What a Small Helical Binder Meets on a Mixed Aromatic and Acidic Surface

Some protein surfaces offer a binder one kind of chemistry. This one offers two, side by side. One part is rich in exposed aromatic rings, which favor broad, greasy side chains. The other is built from helices that carry many acids, which favor positive charge but also have oily gaps between them. A small binder has to satisfy both at once, without burying a charge where it has no partner.

The target was a DUF1905 domain-containing protein from the Bacteroidota/Chlorobiota group, and the binder was a minibinder of 65 residues. Every structure and every binding outcome described here was computed; none was measured.

Target sequence: MNNELPQKPLVDQDYVLQKYPGKGGWTFAAIPQIQQDKHAWFGWVKVRGSIDGYEIANYHLMPMGNGTLFLPVKAEIRKKIGKQEGDSVHVVLYSEELPTVAADDFMLCLQDDPVACENYRKLSAEEQKSITDWIYAARRDDQKVERIAQALDKLSN
Starting binder sequence: QNFPFPKNKEEFEEMLKRNRKYAKELSESRTYLSGKEKERYRRIATKLMERKAELAFKEYFLGNQ

A model of the two together, with the target as the first chain:
């Protein structure tokens, strides 16, 4: 049975690049079609897709402060697609389905807890993997924090 | 409440201040945790939120210049 139907994009259209006025202005596309994620830290929406064919992954839409999300178009991307403020870019975005866990989050927290760190190092490789697999299976940031906290608590017994 | 993405260093510092407050609120909402457990949660949440904000500022603001 084939369950791999093509994903429907969140947006697939042209946008005019804007530059935020004033000191330190930066280039973006306003994406009014996509709403903030009430359950994500900062309301950010994690996306993948393309900007004028330039592929992006683990990229973010962020609030402008007026309720709308924007897509920052980094200098690296602008150089490669040859576009600037006032130009039109074709944007295709999908939800990013990959887990949000940075590979070193647990290790950074472990370093701040000397007792837990020492006890973790004494575990077998299999036990260490069991802990990290469980933590990194978290889909949400708050769940990841809770799993790290539980792991540290258990390791500091 | 929304955290508008910072447009300069001053707004970035204000975002970090809001993160600490938000992490405290999140830890307090876990009513089934002891005070010690809430404190551990708050410290971890603060650390990871600030890391996420710092990485995004580097990538999206500094990389936009």
């Amino acid at each position: 049975m084939n369950n791999e139907l093509p994903q429907k994009p969140l947006v697939d259209q042209d946008y005019v690049l804007q530059k935020y006025p004033g000191k330190g202005g930066w280039t973006f596309a306003a994406i009014p079609q996509i709403q903030q994620d009430k359950h994500a830290w900062f309301g950010w929406v994690k996306v993948r897709g393309s900007i004028d064919g330039y592929e992006i992954a683990n990229y973010h839409l962020m609030p402008m402060g007026n309720g709308t999300l924007f897509l920052p178009v980094k200098a690296e991307i602008r150089k490669k697609i040859g576009k600037q403020e006032g130009d039109s870019v074709h944007v295709v975005l999908y939800s990013e389905e990959l887990p949000t866990v940075a590979a070193d989050d647990f290790m950074l927290c472990l370093q701040d807890d000397p007792v837990a760190c020492e006890n973790y190092r004494k575990l077998s490789a299999e036990e260490q993997k069991s802990i990290t697999d469980w933590i990194y299976a978290a889909r949400r940031d708050d769940q990841k924090v809770e799993r790290i906290a539980q792991a540290l608590d258990k390791l500091s017994n | 409440q929304n955290f508008p993405f910072p447009k300069n260093k001053e707004e970035f510092e204000e975002m970090l201040k809001r993160n600490r407050k938000y992490a405290k609120e999140l830890s307090e909402s876990r009513t089934y945790l002891s005070g010690k457990e809430k404190e551990r949660y708050r410290r971890i949440a603060t650390k990871l939120m600030e890391r996420k904000a710092e990485l995004a500022f580097k990538e999206y603001f500094l990389g936009n210049q």

In the starting model, the binder's N-terminal loop laid F5 among the target's W26, W44, M62 and F70. Near the other end of the binder, Y60 sat against Y59, H60, M62, P72 and K74. Between them ran the binder's second helix, where I44 and L48 met the target's oily helical surface, and R40, K47 and R51 paired with its acids. That design was the first current lead.

The first mutation was K7E, in the N-terminal loop. The binder's K7 had rested against the target's Y20 and W26. Predicted affinity stayed about level, so the current lead was kept. E7 still touched Y20 and W26 and also reached K23, a lysine whose opposite charge should suit a glutamate. Elsewhere F5 lost its contact with F70, which may have offset any benefit.

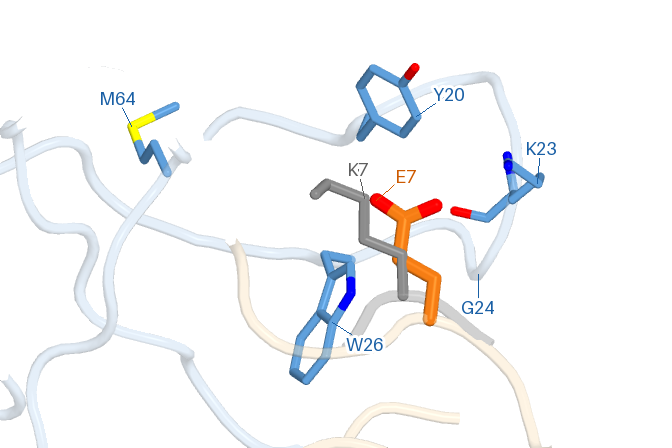
K7E, with the old side chain in gray, the new one orange, and target residues including Y20, K23 and W26 in blue. Dashes in these pictures mark polar contacts in a single prediction; the text counts only contacts that most of the models share.

The same position was then changed to methionine, K7M, again replacing a lysine that lay on Y20 and W26. The model saw no real difference in binding, and the mutation was not carried forward. M7 kept both aromatic neighbors and added F70. Swapping charge for an oily chain was tolerated here, probably because the aromatic contacts survived.

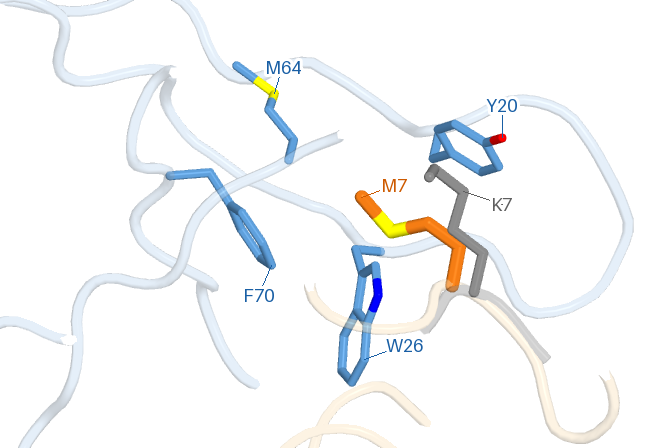
K7M beside the target's Y20, W26, M64 and F70.

Next came N19M, on the first helix, where N19 had touched the target's F42. This mutant was predicted to bind about as well as the current lead, which stayed in place. M19 still met F42, but the binder's M15 let go of that same ring, and R51 lost its salt bridge with D104. A larger oily side chain at 19 may simply have traded one contact for others.

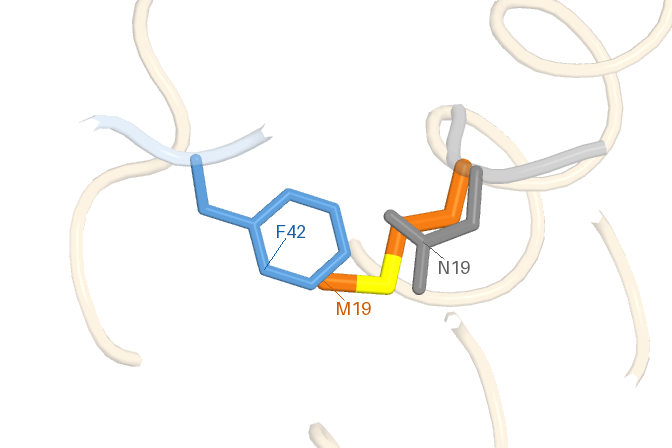
N19M beside the target's F42.

K52E reversed a charge on the second helix. K52 had lain along F42 and W44 and formed a salt bridge with the target's D141. The mutation was predicted to improve binding, a plain gain, and K52E joined the current lead. E52 kept both aromatic contacts but now sat near D141 with the same charge. Elsewhere Y41 gained a hydrogen bond to the backbone of D142. The contacts at 52 do not explain the gain; by charge alone, one would have expected the opposite.

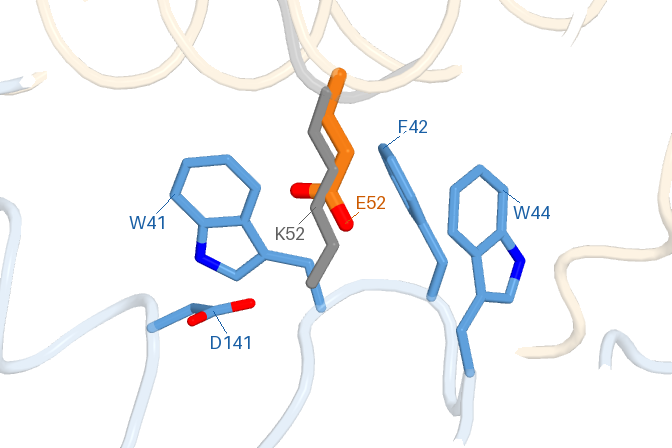
K52E beside the target's W41, F42, W44 and D141.

With E52 in place, K7E was tried again. In this lead, K7 touched only Y20. This time the mutant was less likely to bind, by the model, and K7 was retained. E7 moved to G22 and hydrogen-bonded to the backbone of K23, while F3 and M15 both lost F42. The same mutation had been neutral in the starting design, so its effect depended on the background. The lost aromatic contacts may account for the fall.

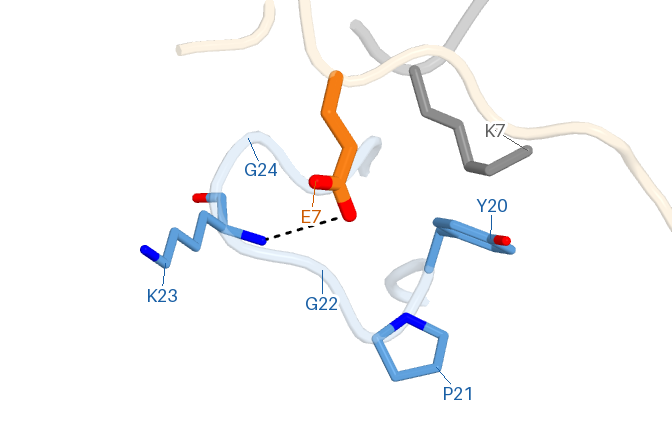
K7E near the target's Y20, G22 and K23, with the old binder laid onto the new pose.

E54K sat on the second helix, at a position with no steady contact to the target. Predicted affinity barely moved, and the current lead stood. K54 found no steady partner either. Y22 gained W41 and K47 lost L108, small changes at a distance. A charge reversal that meets nothing on the target would be expected to matter little.

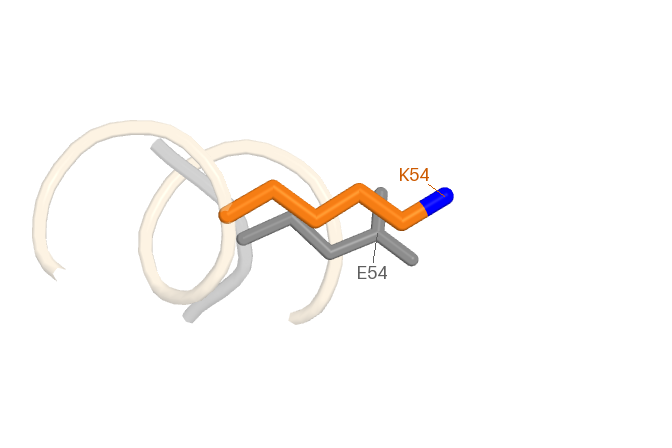
E54K, with no target residue close enough to be drawn.

Position 52 came up again as E52F. The glutamate lay against F42 and W44, near the like-charged D141. Predicted affinity fell sharply, and the mutation was dropped. F52 kept W44 but lost F42, and F3 and M15 lost F42 as well. An aromatic residue beside aromatic residues sounds ideal, yet here the bulky ring may have disturbed the neighbors that shared F42.

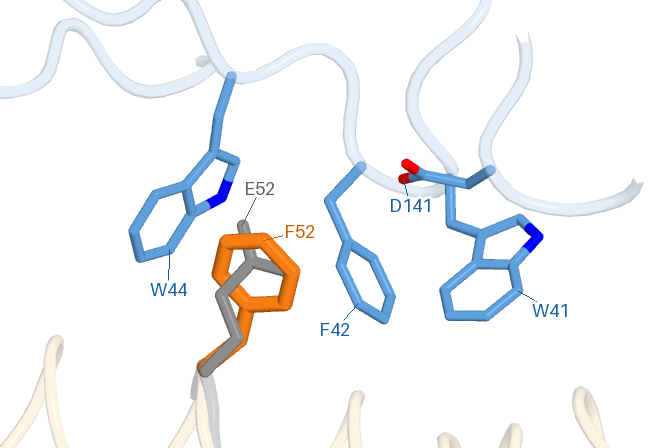
E52F beside the target's W41, F42, W44 and D141.

A double mutant followed, M49W with E59Y, both on the second helix. M49 had touched W41 and F42; E59 had touched K74 and formed a salt bridge with it. Together they were predicted to weaken binding, so neither was kept. W49 added W44 to its contacts, and Y59 of the binder met the target's own Y59 while holding K74 by a hydrogen bond. But the whole pose shifted, and F3 lost F42. Added bulk may have forced that shift, though the pair does not show which mutation was responsible.

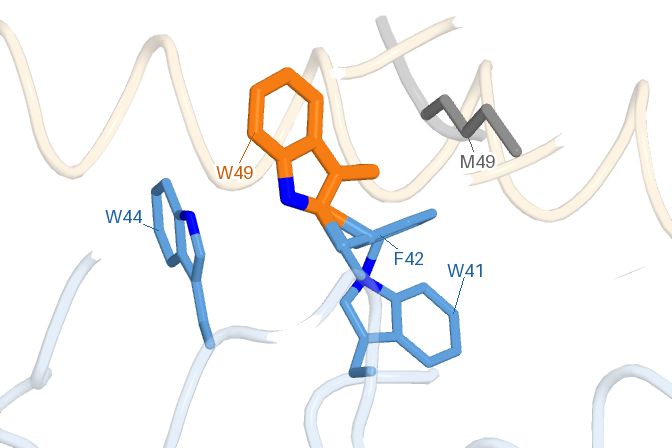
M49W, from the double mutant, beside the target's W41, F42 and W44.

L48G removed a side chain from the middle of the second helix, where L48 had touched W41, D105 and C109. The mutant was far less likely to bind, by the model, and L48 stayed. The model could no longer place this part of the interface with any certainty, so there are no new contacts to read. Glycine has no side chain with which to fill the space, a likely part of the loss.

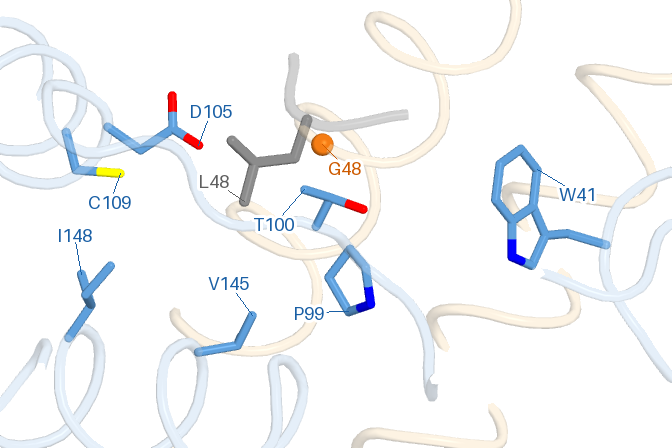
L48G in its surroundings, including the target's W41, D105 and C109.

E37Y lay at the start of the second helix, where E37 sat uncomfortably close to the target's D153, acid facing acid. The mutant was predicted to bind more weakly, and E37 was kept. Y37 met Q150 instead, and Y22 gained W41. Relieving the like charge should have helped, if anything, so the listed contacts leave this result unexplained.

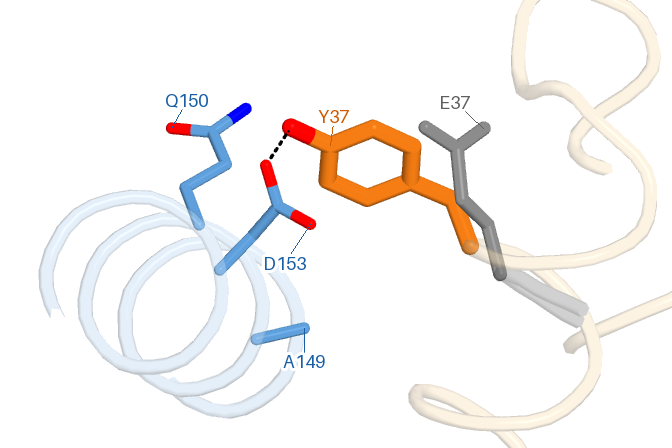
E37Y beside the target's A149, Q150 and D153.

P4S returned to the N-terminal loop, where P4 had rested on the target's G65. Predicted affinity was essentially unchanged, and the current lead held. S4 touched M64 and hydrogen-bonded to the backbone of G65, while F5 lost F70. The new polar contact may have roughly balanced the greasy one that went missing.

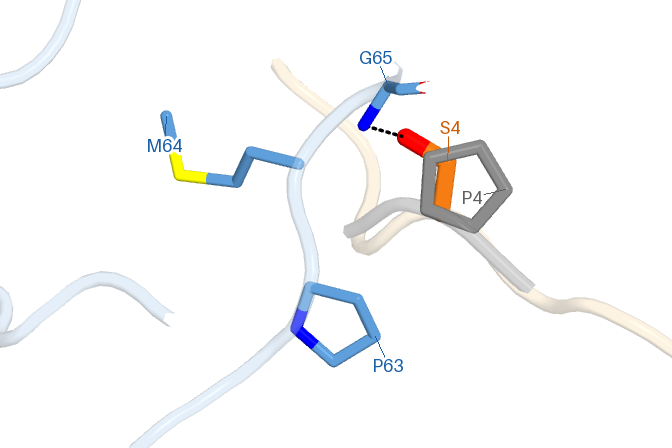
P4S beside the target's P63, M64 and G65.

L48Q put a polar side chain where L48 had met W41, D105 and C109. Predicted binding came out about even with the current lead, which was retained. Q48 hydrogen-bonded to W41 and D105 and still lay against D105, though its contact with C109 was gone. Set beside L48G, this suggests that the position needs a side chain able to make contacts, but not necessarily an oily one.

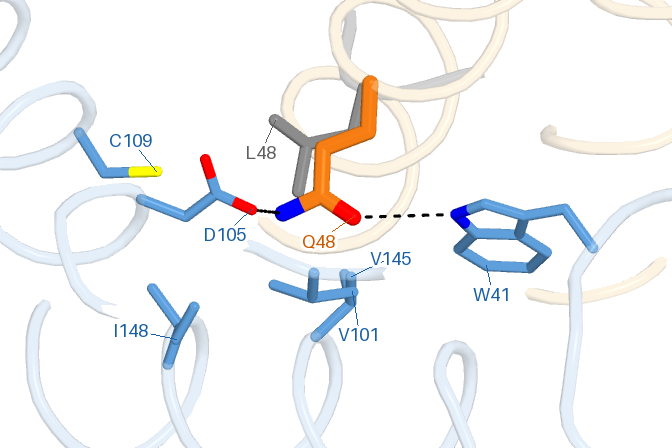
L48Q beside target residues including W41, D105 and C109.

The next mutant paired P4G with L26F. P4 had rested on G65, and L26, on the first helix, had only grazed W41. The pair was predicted to impair binding, and the current lead went on without it. G4 made only faint contact with P63, M64 and G65, and F26 found no steady partner. Lost side-chain contact may be the cause, but the two mutations were never separated.

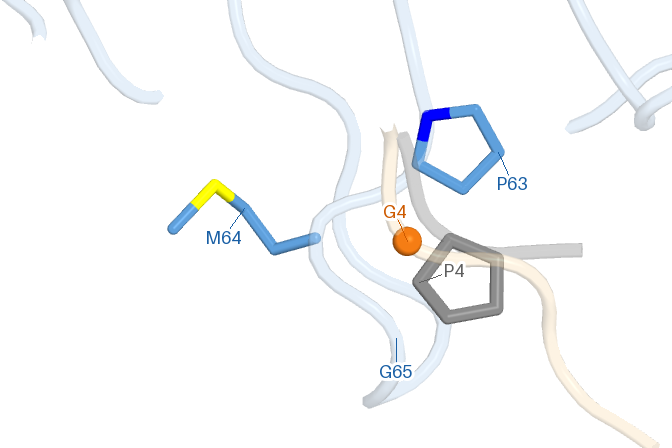
P4G, from the double mutant, beside the target's P63, M64 and G65.

R30W came together with N64L. R30, in the loop between the binder's helices, formed salt bridges with D142 and E146, with R140's like charge nearby. N64, near the C-terminus, lay on W26 and hydrogen-bonded through its side chain to R78 and to the backbone of T27; its own backbone also bonded to R78. Predicted affinity collapsed, and both original residues stayed. Neither new side chain could be placed reliably. Trading a charged and a polar residue for two oily ones removed the means for those salt bridges and side-chain hydrogen bonds, a plausible cause, but one that belongs to the pair.

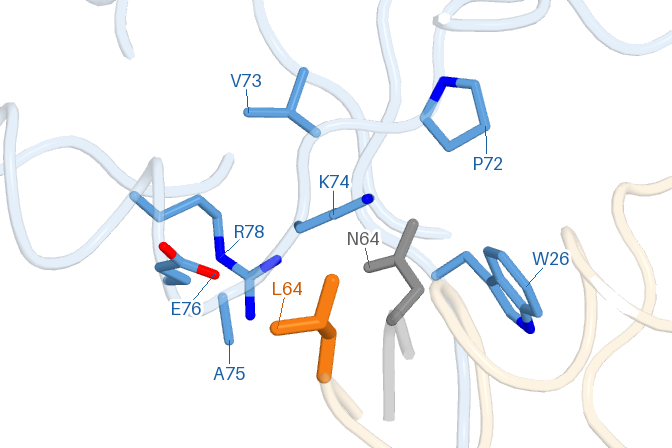
N64L, from the double mutant, near target residues including W26, K74 and R78.

Glycine was then placed at 52, as E52G. The glutamate had lain along F42 and W44, close to D141. The model predicted weaker binding, so E52 remained. G52 only brushed the two rings, and F3 left F42 for Y20, W26 and F28. Losing the side chain's own contacts probably contributed, even though removing a charge near D141 might have seemed helpful.

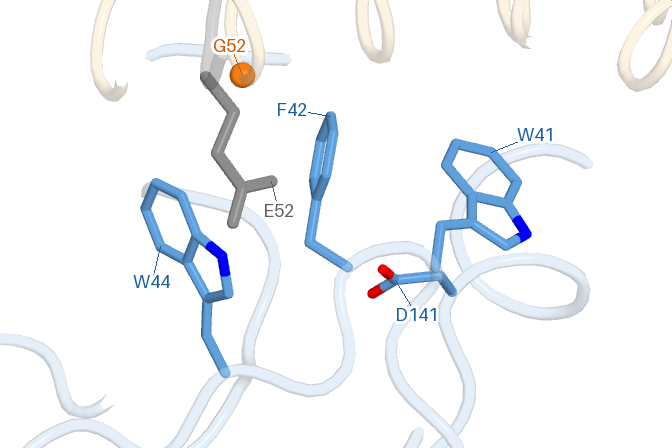
E52G beside the target's W41, F42, W44 and D141.

Another pair, F3W and Y41F, swapped one aromatic for another at each site. F3 in the loop touched F42; Y41 on the second helix lay against V145 and E146 and hydrogen-bonded to the backbone of D142. Together they were predicted to strengthen binding, a plain improvement, and both entered the current lead. W3 stayed on F42. F41 gave up the hydrogen bond but kept V145 and E146 and added contact with D142. Keeping aromatic surface at both sites may have helped, but which change mattered more is unknown.

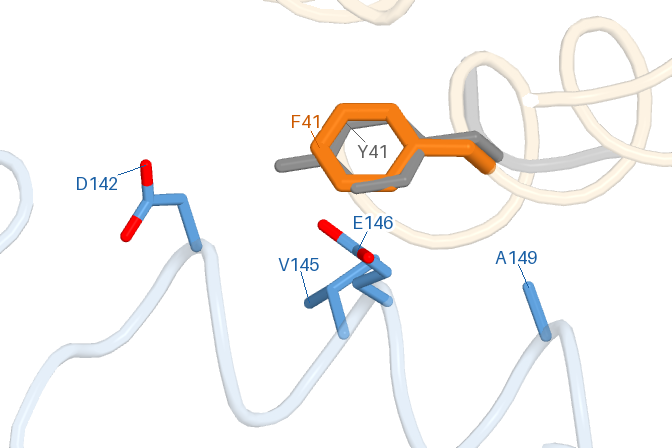
Y41F, from the double mutant, beside the target's D142, V145, E146 and A149.

A45P fell in the middle of the second helix, where the small A45 touched W41. Predicted affinity dropped steeply, and the alanine was kept. The pose shifted: P45 met C109, A149 and L152, while R30 lost its salt bridge with D142. Proline fits poorly inside a helix, so a disturbed helix is a likely reason, whatever new contacts appeared.

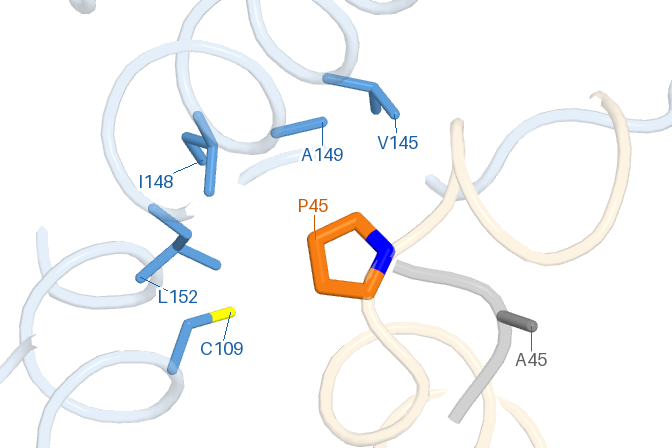
A45P near the target's C109, A149 and L152, with the old binder laid onto the new pose.

M15F changed the first helix, where M15 had touched F42. The mutant was more likely to bind, by the model, a plain gain, and M15F was carried forward. F15 held the same ring, while N19 gained a hydrogen bond to W41, and Y22 and F41 now touched W41 too. Contacts from E52 to F42 and from E59 to K74 were lost. Aromatic against aromatic is a reasonable explanation.

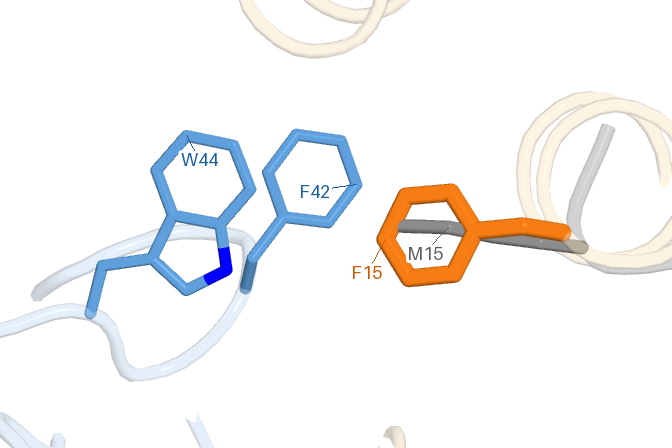
M15F beside the target's F42 and W44.

Y60E struck near the end of the second helix. Y60 had touched W26, Y59, H60, M62, P72 and K74, with hydrogen bonds to H60's side chain and backbone. Predicted affinity fell very far, and Y60 was retained. E60 kept both hydrogen bonds and its contact with H60, but lost the other five neighbors. Since the polar contacts survived, the missing aromatic surface is the likelier reason.

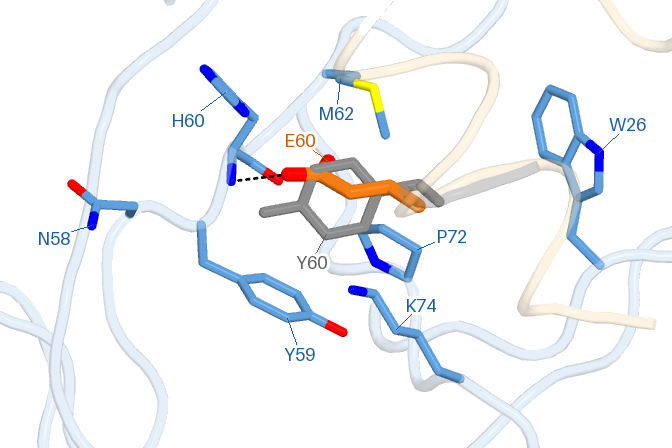
Y60E beside target residues including W26, Y59, H60, M62 and P72.

That closed the series. The best design was the lead carrying K52E, F3W, Y41F and M15F, and its predicted affinity was far above that of the starting binder.

Final binder sequence: QNWPFPKNKEEFEEFLKRNRKYAKELSESRTYLSGKEKERFRRIATKLMEREAELAFKEYFLGNQ

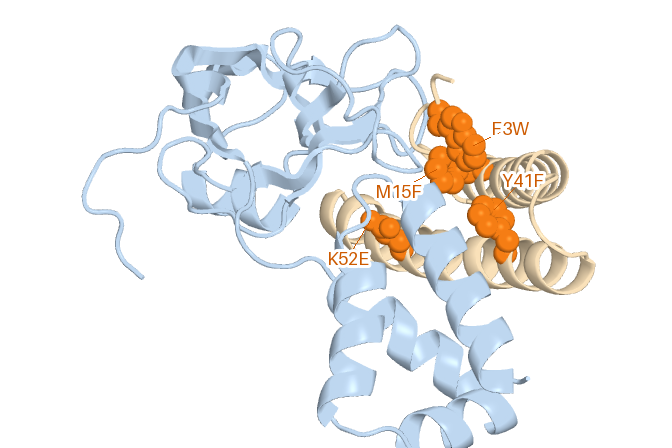
The whole final complex, with the target pale blue, the binder pale orange, and the side chains that differ from the start shown as orange spheres.

So what does this target want from a binder? The predictions favor an aromatic residue at 60, lying across W26, Y59, H60, M62 and P72; hydrogen bonds to H60 alone did not make up for it. They favor phenylalanine over methionine at 15, against F42. Tryptophan at 3 and phenylalanine at 41 were favored as a pair, with their separate shares unknown. F5 makes many contacts in the aromatic patch, but it was never varied, so its importance is only inferred.

Along the second helix, 48 needs a side chain that can make contacts: leucine and glutamine came out level, and glycine failed badly. At 45, the advice is to keep the small alanine and avoid proline. At 52, glutamate was favored over lysine, glycine and especially phenylalanine, although its contacts do not say why. At 37, glutamate was favored over tyrosine, again without a clear reason.

Toward the acids, the final model has R30 bridging D142 and E146, and R40 bridging D113 and D153. R30 and N64 look worth keeping, since replacing both with oily residues was severely unfavorable, but neither was tested alone. The same caution covers M49 and E59. Lysine at 7 is the safer choice, because glutamate there was neutral in one background and harmful in another. Serine at 4, methionine at 19 and lysine at 54 changed little. Above all, the predictions warn against judging a mutation by its new contacts alone: several mutants gained neighbors and still lost predicted affinity.